Side-chain swaps in an antibody Fv against a mycobacterial YbaB/EbfC protein

The target is a YbaB/EbfC DNA-binding family protein from Mycobacterium: MTDDDSADLVGLANLLDRVAGEARSEGGLVEVKVDSRGRVTDVWLDDRVSRVPADQLAEAIAEVCGAAFNDRLDRLAEVISDYDRTHGLANGVLDHLHAAVDRLR

The starting Fv is: VH: EVQLVQSGAEVKKPGASVKVSCKASGYTFTSKNIHWVRQAPGQGLEWIGYIDPKDGDTTYRRKFQGRVTMTADTSTSTVYMELSSLRSEDTAVYYCAREFGSSASLRYWGQGTLVTVSS VL: DVQVTQSPSSLSASVGDRVTITCRSSQSVLKGHWRNELSWYLHKPGKAPQLLIYEADIQASGVPDRFSGSGSGTDFTLTISSLQPEDFATYYCQQSYSDVPTFGQGTKVEIK

The site has two parts. On a charged helical stretch of the target, E78 pairs with VH R98, D82 with VH R107, and R75 with VL E55. On the target's strands, VL H33 and VL W34 of CDR-L1 cover a patch formed by E31, V32, K33, D42 and W44. Binder residues always carry VH or VL here, unprefixed residues are the target's, and numbering is sequential along each chain. Every structure and outcome below is computed, not measured.

VL G32W + VL W34Y ranks far worse than the start. VL W34 lies across the strand patch, while VL G32 only grazes R24 and E31. The mutant cannot be placed reliably, so its contacts are unknown. A smaller ring may cover the patch less well, or replacing glycine may distort the loop.

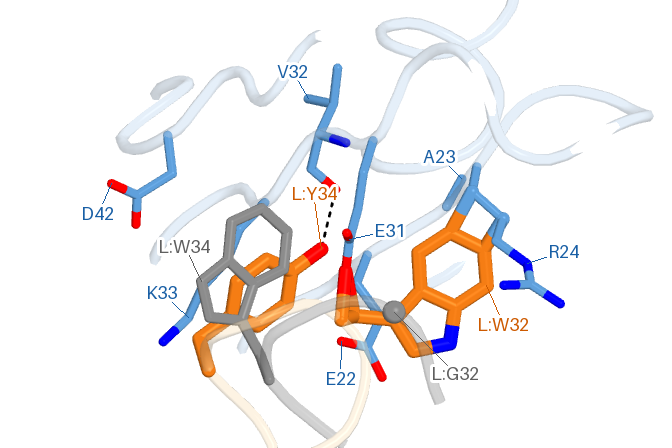
VL W34Y and VL G32W near target R24, E31 and K33, with old side chains gray, new ones orange and target residues blue. Each close-up shows one of several predicted models, with close polar atoms joined by dashes; the text counts only contacts that most of the models share.

VH R98K + VH S102D + VL Y54A is expected to hurt. In the start, VH R98 forms a salt bridge with E78, VH S102 hydrogen-bonds to R75, and VL Y54 brushes R75. Lysine keeps the charge and aspartate looks suited to arginine, but no dependable pose emerges to explain the drop.

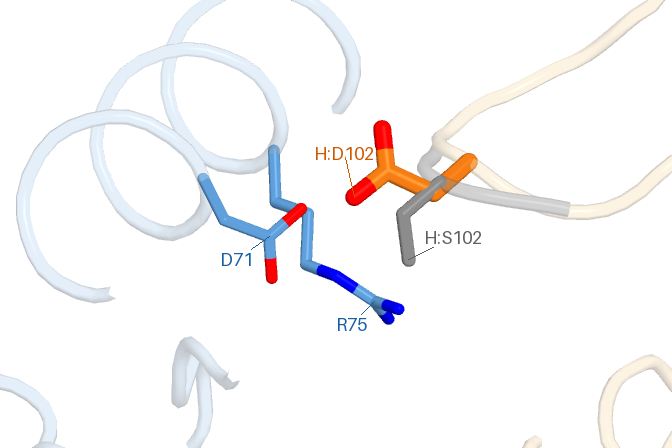
VH S102D beside target D71 and R75.

VH T28N + VL L30Q + VL H33K + VL W34F ranks worse than the start. The first two positions have no lasting contact. VL H33 hydrogen-bonds to E31 and W44 and rests against both, so trading its ring for a flexible cation, while also shrinking VL W34, may loosen the patch. The mutant's placement is uncertain.

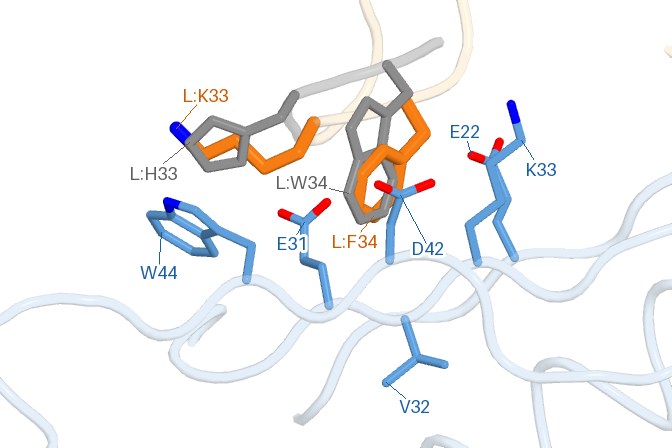
VL W34F and VL H33K with target E31, K33 and W44.

VH F100Y + VL I58F ranks better and becomes the best design so far. VH F100 leans on E78. Tyrosine keeps that contact and also reaches D82, adding a hydrogen bond, which suits a hydroxyl facing a carboxylate. VL F58 just touches R18, where isoleucine has no steady partner. The tyrosine is the more obvious explanation, but the swaps are not separated, and both carry forward.

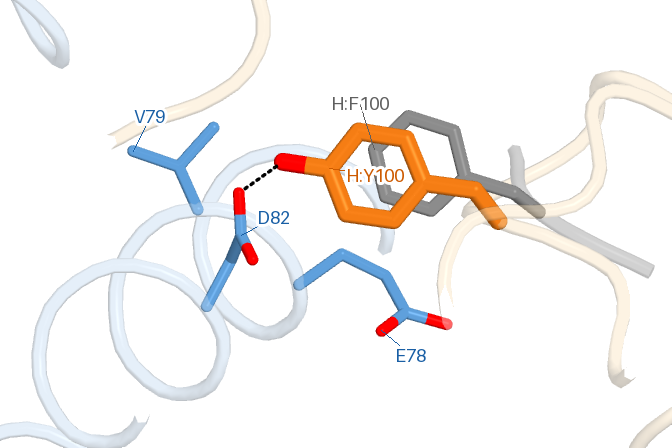
VH F100Y with target E78, V79 and D82.

VH Y108T + VL R35P + VL E55M + VL S61V is expected to hurt badly. It removes side chains from a broad polar network: VH Y108 bonds to the D82 backbone, VL R35 pairs with E22 and D71, VL E55 pairs with R75, and VL S61 bonds to T86. No reliable pose remains, plausibly because so much goes at once.

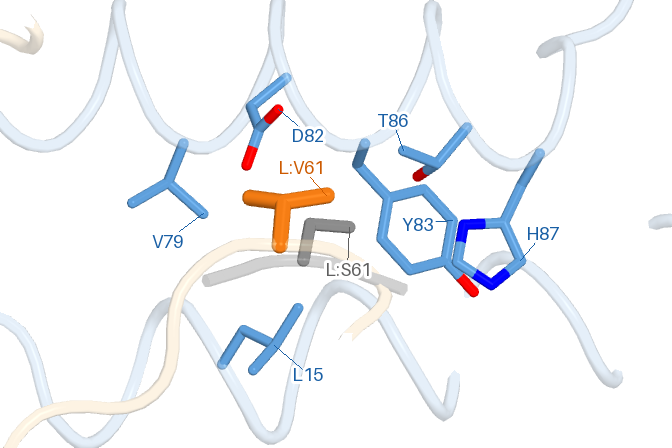
VL S61V, overlaid on the earlier pose, near target D82, Y83, T86 and H87.

With VH G101N + VH Y108N + VL H33V, the design ranks far worse. The original residues hydrogen-bond to both parts of the site: the VH G101 backbone to E78, VH Y108 to D82, and VL H33 to E31 and W44. Valine has neither histidine's ring nor its polar atoms, though without a trustworthy pose the blame cannot be assigned.

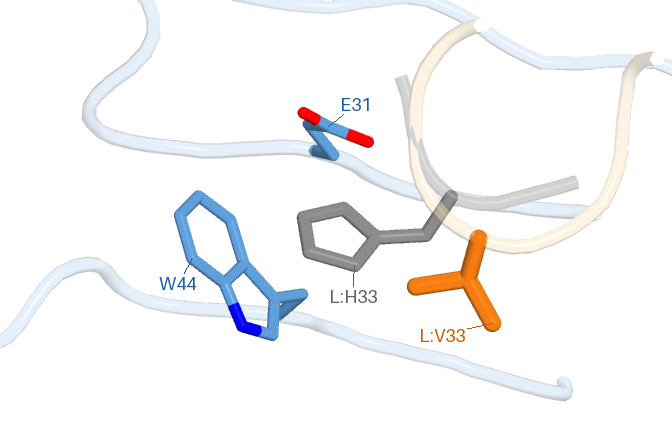
VL H33V, overlaid on the earlier pose, with target E31 and W44.

VH G101V + VL H33F + VL W34F + VL E37Y is expected to help, and all four swaps are kept. VH V101 retains the backbone bond to E78 and adds packing against R75 and E78. VL F33 gives up histidine's hydrogen bonds, gains a backbone bond to E22, and takes over the patch that VL W34 covered. VL F34 sits against A20, G21, E22 and K33, while VL Y37 makes no steady contact.

Elsewhere, VL R35 gains a bond to the A20 backbone and the VL D57 backbone gains one to R18, while bonds from VH S102 to D71 and VL K31 to R24 disappear. VL W34F also appears in an earlier losing mutant, so its value may depend on a neighbor that can cover the patch.

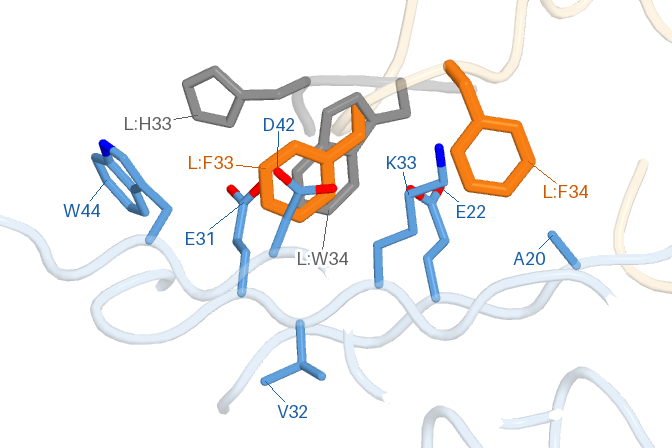
VL W34F and VL H33F with target A20, E22, E31, K33 and W44.

VH R98G + VH Y100M + VL D57E ranks far worse than the new best. It removes the charge that VH R98 offers E78 and the VH Y100 ring lying against E78 and D82. It also lengthens VL D57, which pairs with R18. The mutant has no settled pose, and a weakened hold on the helix is a reasonable guess.

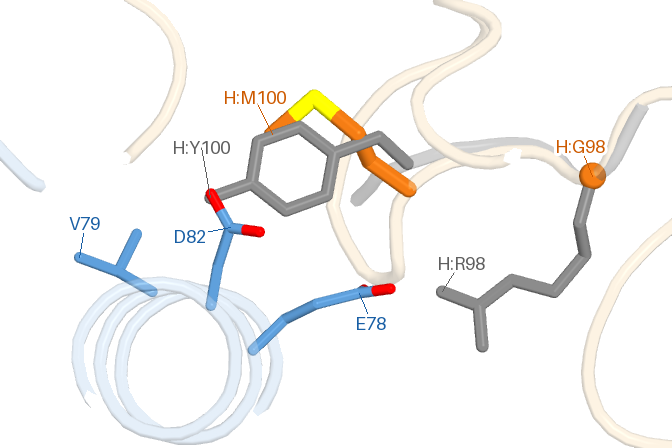
VH Y100M and VH R98G, overlaid on the earlier pose, with target E78, V79 and D82.

VH Y100F + VL F33G is expected to hurt a great deal. One swap deletes a hydroxyl beside D82, and the other deletes the whole side chain covering the strand patch. The second looks like the larger loss, but the model cannot place this mutant well enough to tell.

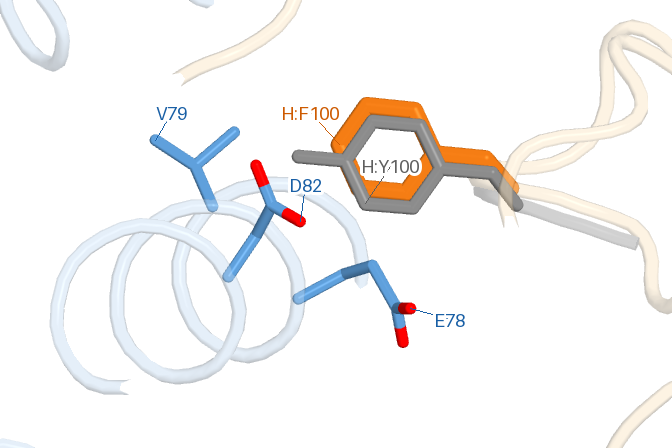
VH Y100F beside target E78, V79 and D82.

VH S103F + VL G32P + VL F33N + VL S61R ranks far worse. VH S103 has no steady partner and VL G32 only skims the strands. Asparagine puts a small polar group in place of the ring on the patch, and arginine may be too bulky where VL S61 hydrogen-bonds to T86 and H87. The new contacts are unresolved.

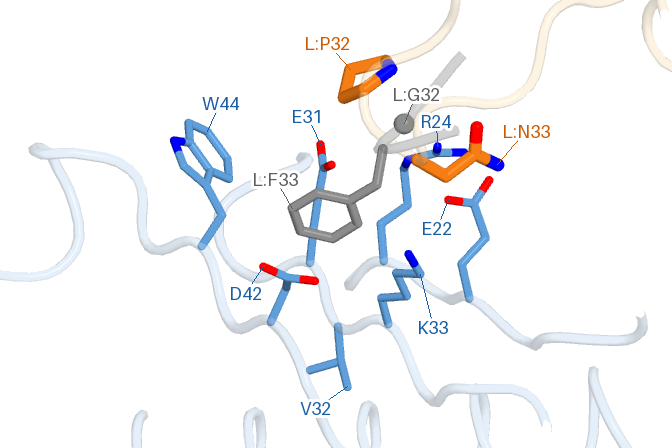
VL F33N and VL G32P, overlaid on the earlier pose, near target E22, E31, K33 and W44.

VL F34D + VL A60V + VL S98D ranks better, so all three join the best design so far. VL D34 trades the ring's packing for a salt bridge with K33, despite lying near the like-charged E22. VL V60 brushes D82, and VL D98 has no lasting contact. Meanwhile VL F33 extends onto E22, VL S61 gains packing against Y83, and VH V101 loses its backbone bond to E78. With VL F33 covering the patch, a second ring next door seems dispensable.

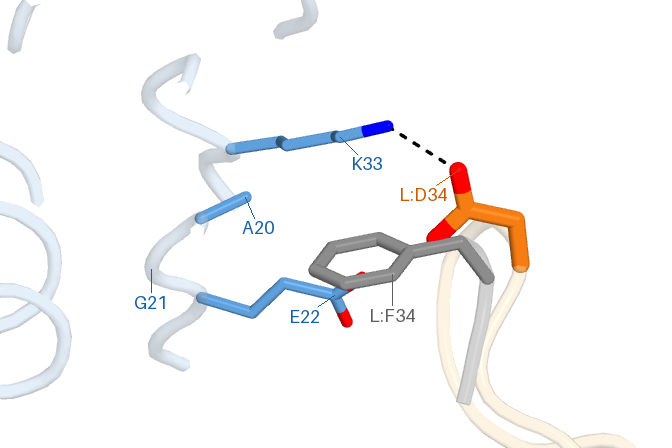
VL F34D with target A20, G21, E22 and K33.

VH T28N + VL L30R + VL F33R is expected to hurt severely. The first two positions have no steady contact before or after. VL R33 keeps only packing against W44 and a backbone bond to E31, where phenylalanine spans the whole patch. That lost coverage is the likeliest cause, and new links from VH S102 to R75 and VL R35 to E22 do not make up the difference.

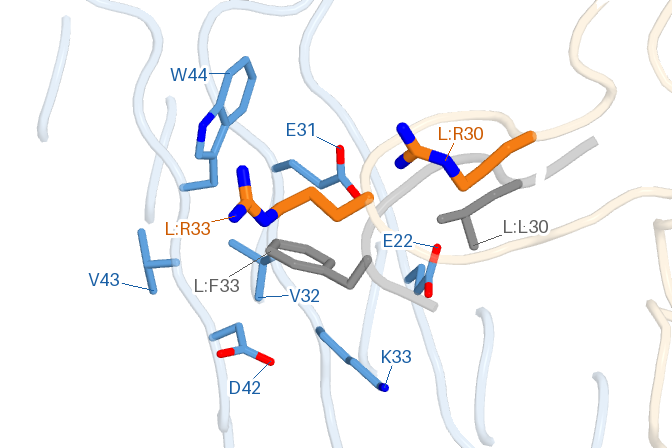
VL F33R and VL L30R with target E22, E31, K33 and W44.

VL E55K + VL S61V ranks worse. The Fv shifts to a different pose, in which VL K55 pairs with E22 in place of the old bridge to R75. VL V61 rests against E78, V79 and D82 but lacks serine's hydrogen bonds to T86 and H87. A reversed charge can find a new partner and still leave a poorer predicted interface.

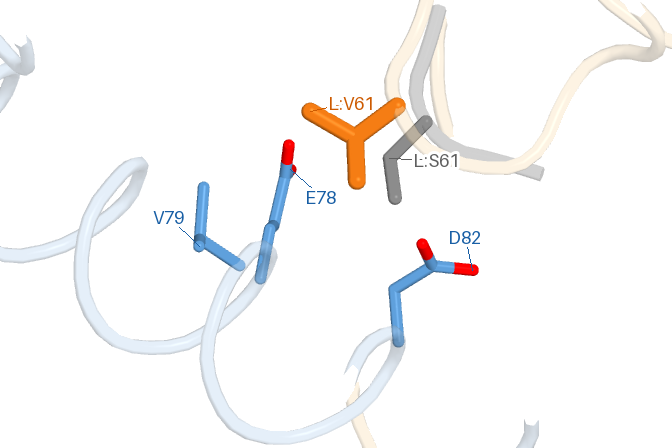
VL S61V with target E78, V79 and D82, the old binder overlaid on the new pose.

For VH S102G + VL F33L + VL E55L + VL D57Q, the ranking is far worse. VH S102 only grazes R75, but VL E55 and VL D57 form salt bridges with R75 and R18, and both lose their charge. Leucine keeps VL position 33 hydrophobic without the flat ring. With no credible pose, the loss of the ring cannot be separated from the loss of the acids.

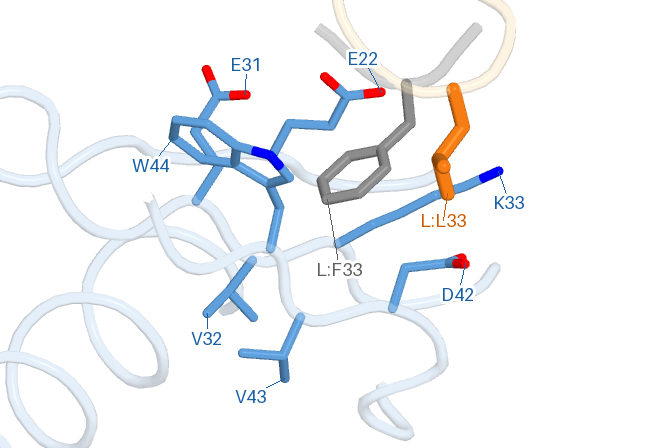
VL F33L, overlaid on the earlier pose, with target E31, K33, V43 and W44.

VH Y100R + VH Y108R + VL F58Q + VL S61N is expected to hurt sharply. Both tyrosines hydrogen-bond to D82, so arginines might seem a natural fit, but the pose changes. VH R100 ends up paired with E22 and close to the like-charged R75, while VH R108 hardly reaches E78. VL Q58 loses the contact with R18, and VL N61 keeps none of serine's contacts.

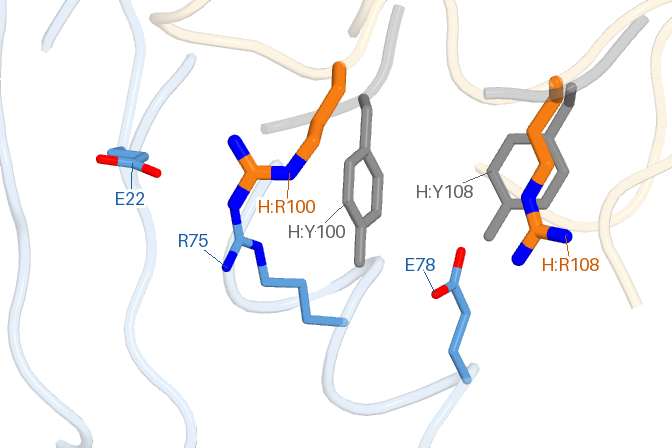
VH Y100R and VH Y108R with target E22, R75 and E78, the old binder overlaid on the new pose.

VH Y100F + VH V101A + VL Y97F + VL V100P ranks far worse. VH F100 still lies against E78 and D82 but loses the hydrogen bond, and VH A101 touches R75 but no longer E78. The bond from VL S61 to H87 also goes, while VH S102 gains one to R75. These modest changes may not explain so large a drop. The two VL positions have no steady contact, though their swaps could alter the shape of CDR-L3.

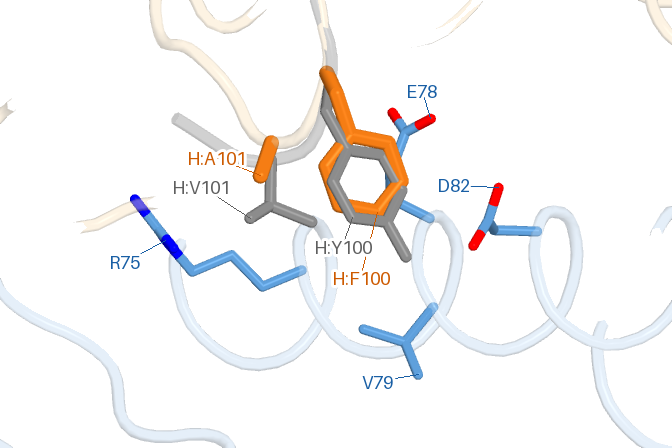
VH Y100F and VH V101A with target R75, E78, V79 and D82.

The best design overall ranks far better than the start. It carries VH F100Y + VH G101V + VL H33F + VL W34D + VL E37Y + VL I58F + VL A60V + VL S98D, and its interface is predicted with confidence.

Its sequence is: VH: EVQLVQSGAEVKKPGASVKVSCKASGYTFTSKNIHWVRQAPGQGLEWIGYIDPKDGDTTYRRKFQGRVTMTADTSTSTVYMELSSLRSEDTAVYYCAREYVSSASLRYWGQGTLVTVSS VL: DVQVTQSPSSLSASVGDRVTITCRSSQSVLKGFDRNYLSWYLHKPGKAPQLLIYEADFQVSGVPDRFSGSGSGTDFTLTISSLQPEDFATYYCQQSYDDVPTFGQGTKVEIK

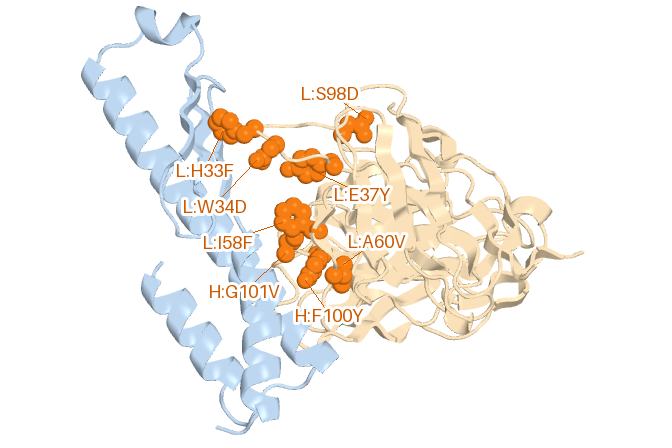
The whole final complex, with the target pale blue, the binder pale orange and side chains that differ from the start as orange spheres.

On the target's strands, the predictions favor an aromatic ring over E31, V32, K33, D42 and W44, best supplied here by VL F33. With that in place, VL position 34 can be an acid facing K33. Along the helix, they favor tyrosines at VH 100 and VH 108 bonding to D82, a compact hydrophobe at VH 101, and a small hydroxyl at VL 61 for T86 and H87. Matched charges complete the interface: VH R98 with E78, VH R107 with D82, VL R35 with D71, VL E55 with R75, and VL D57 with R18.

Every mutant combines several swaps, so these preferences are inferences, and passengers such as VL Y37 and VL D98 may contribute nothing. The predictions argue against non-aromatic residues at VL 33, replacing the two CDR-H3 tyrosines, neutralizing or reversing VL E55, and putting larger side chains at VL 61.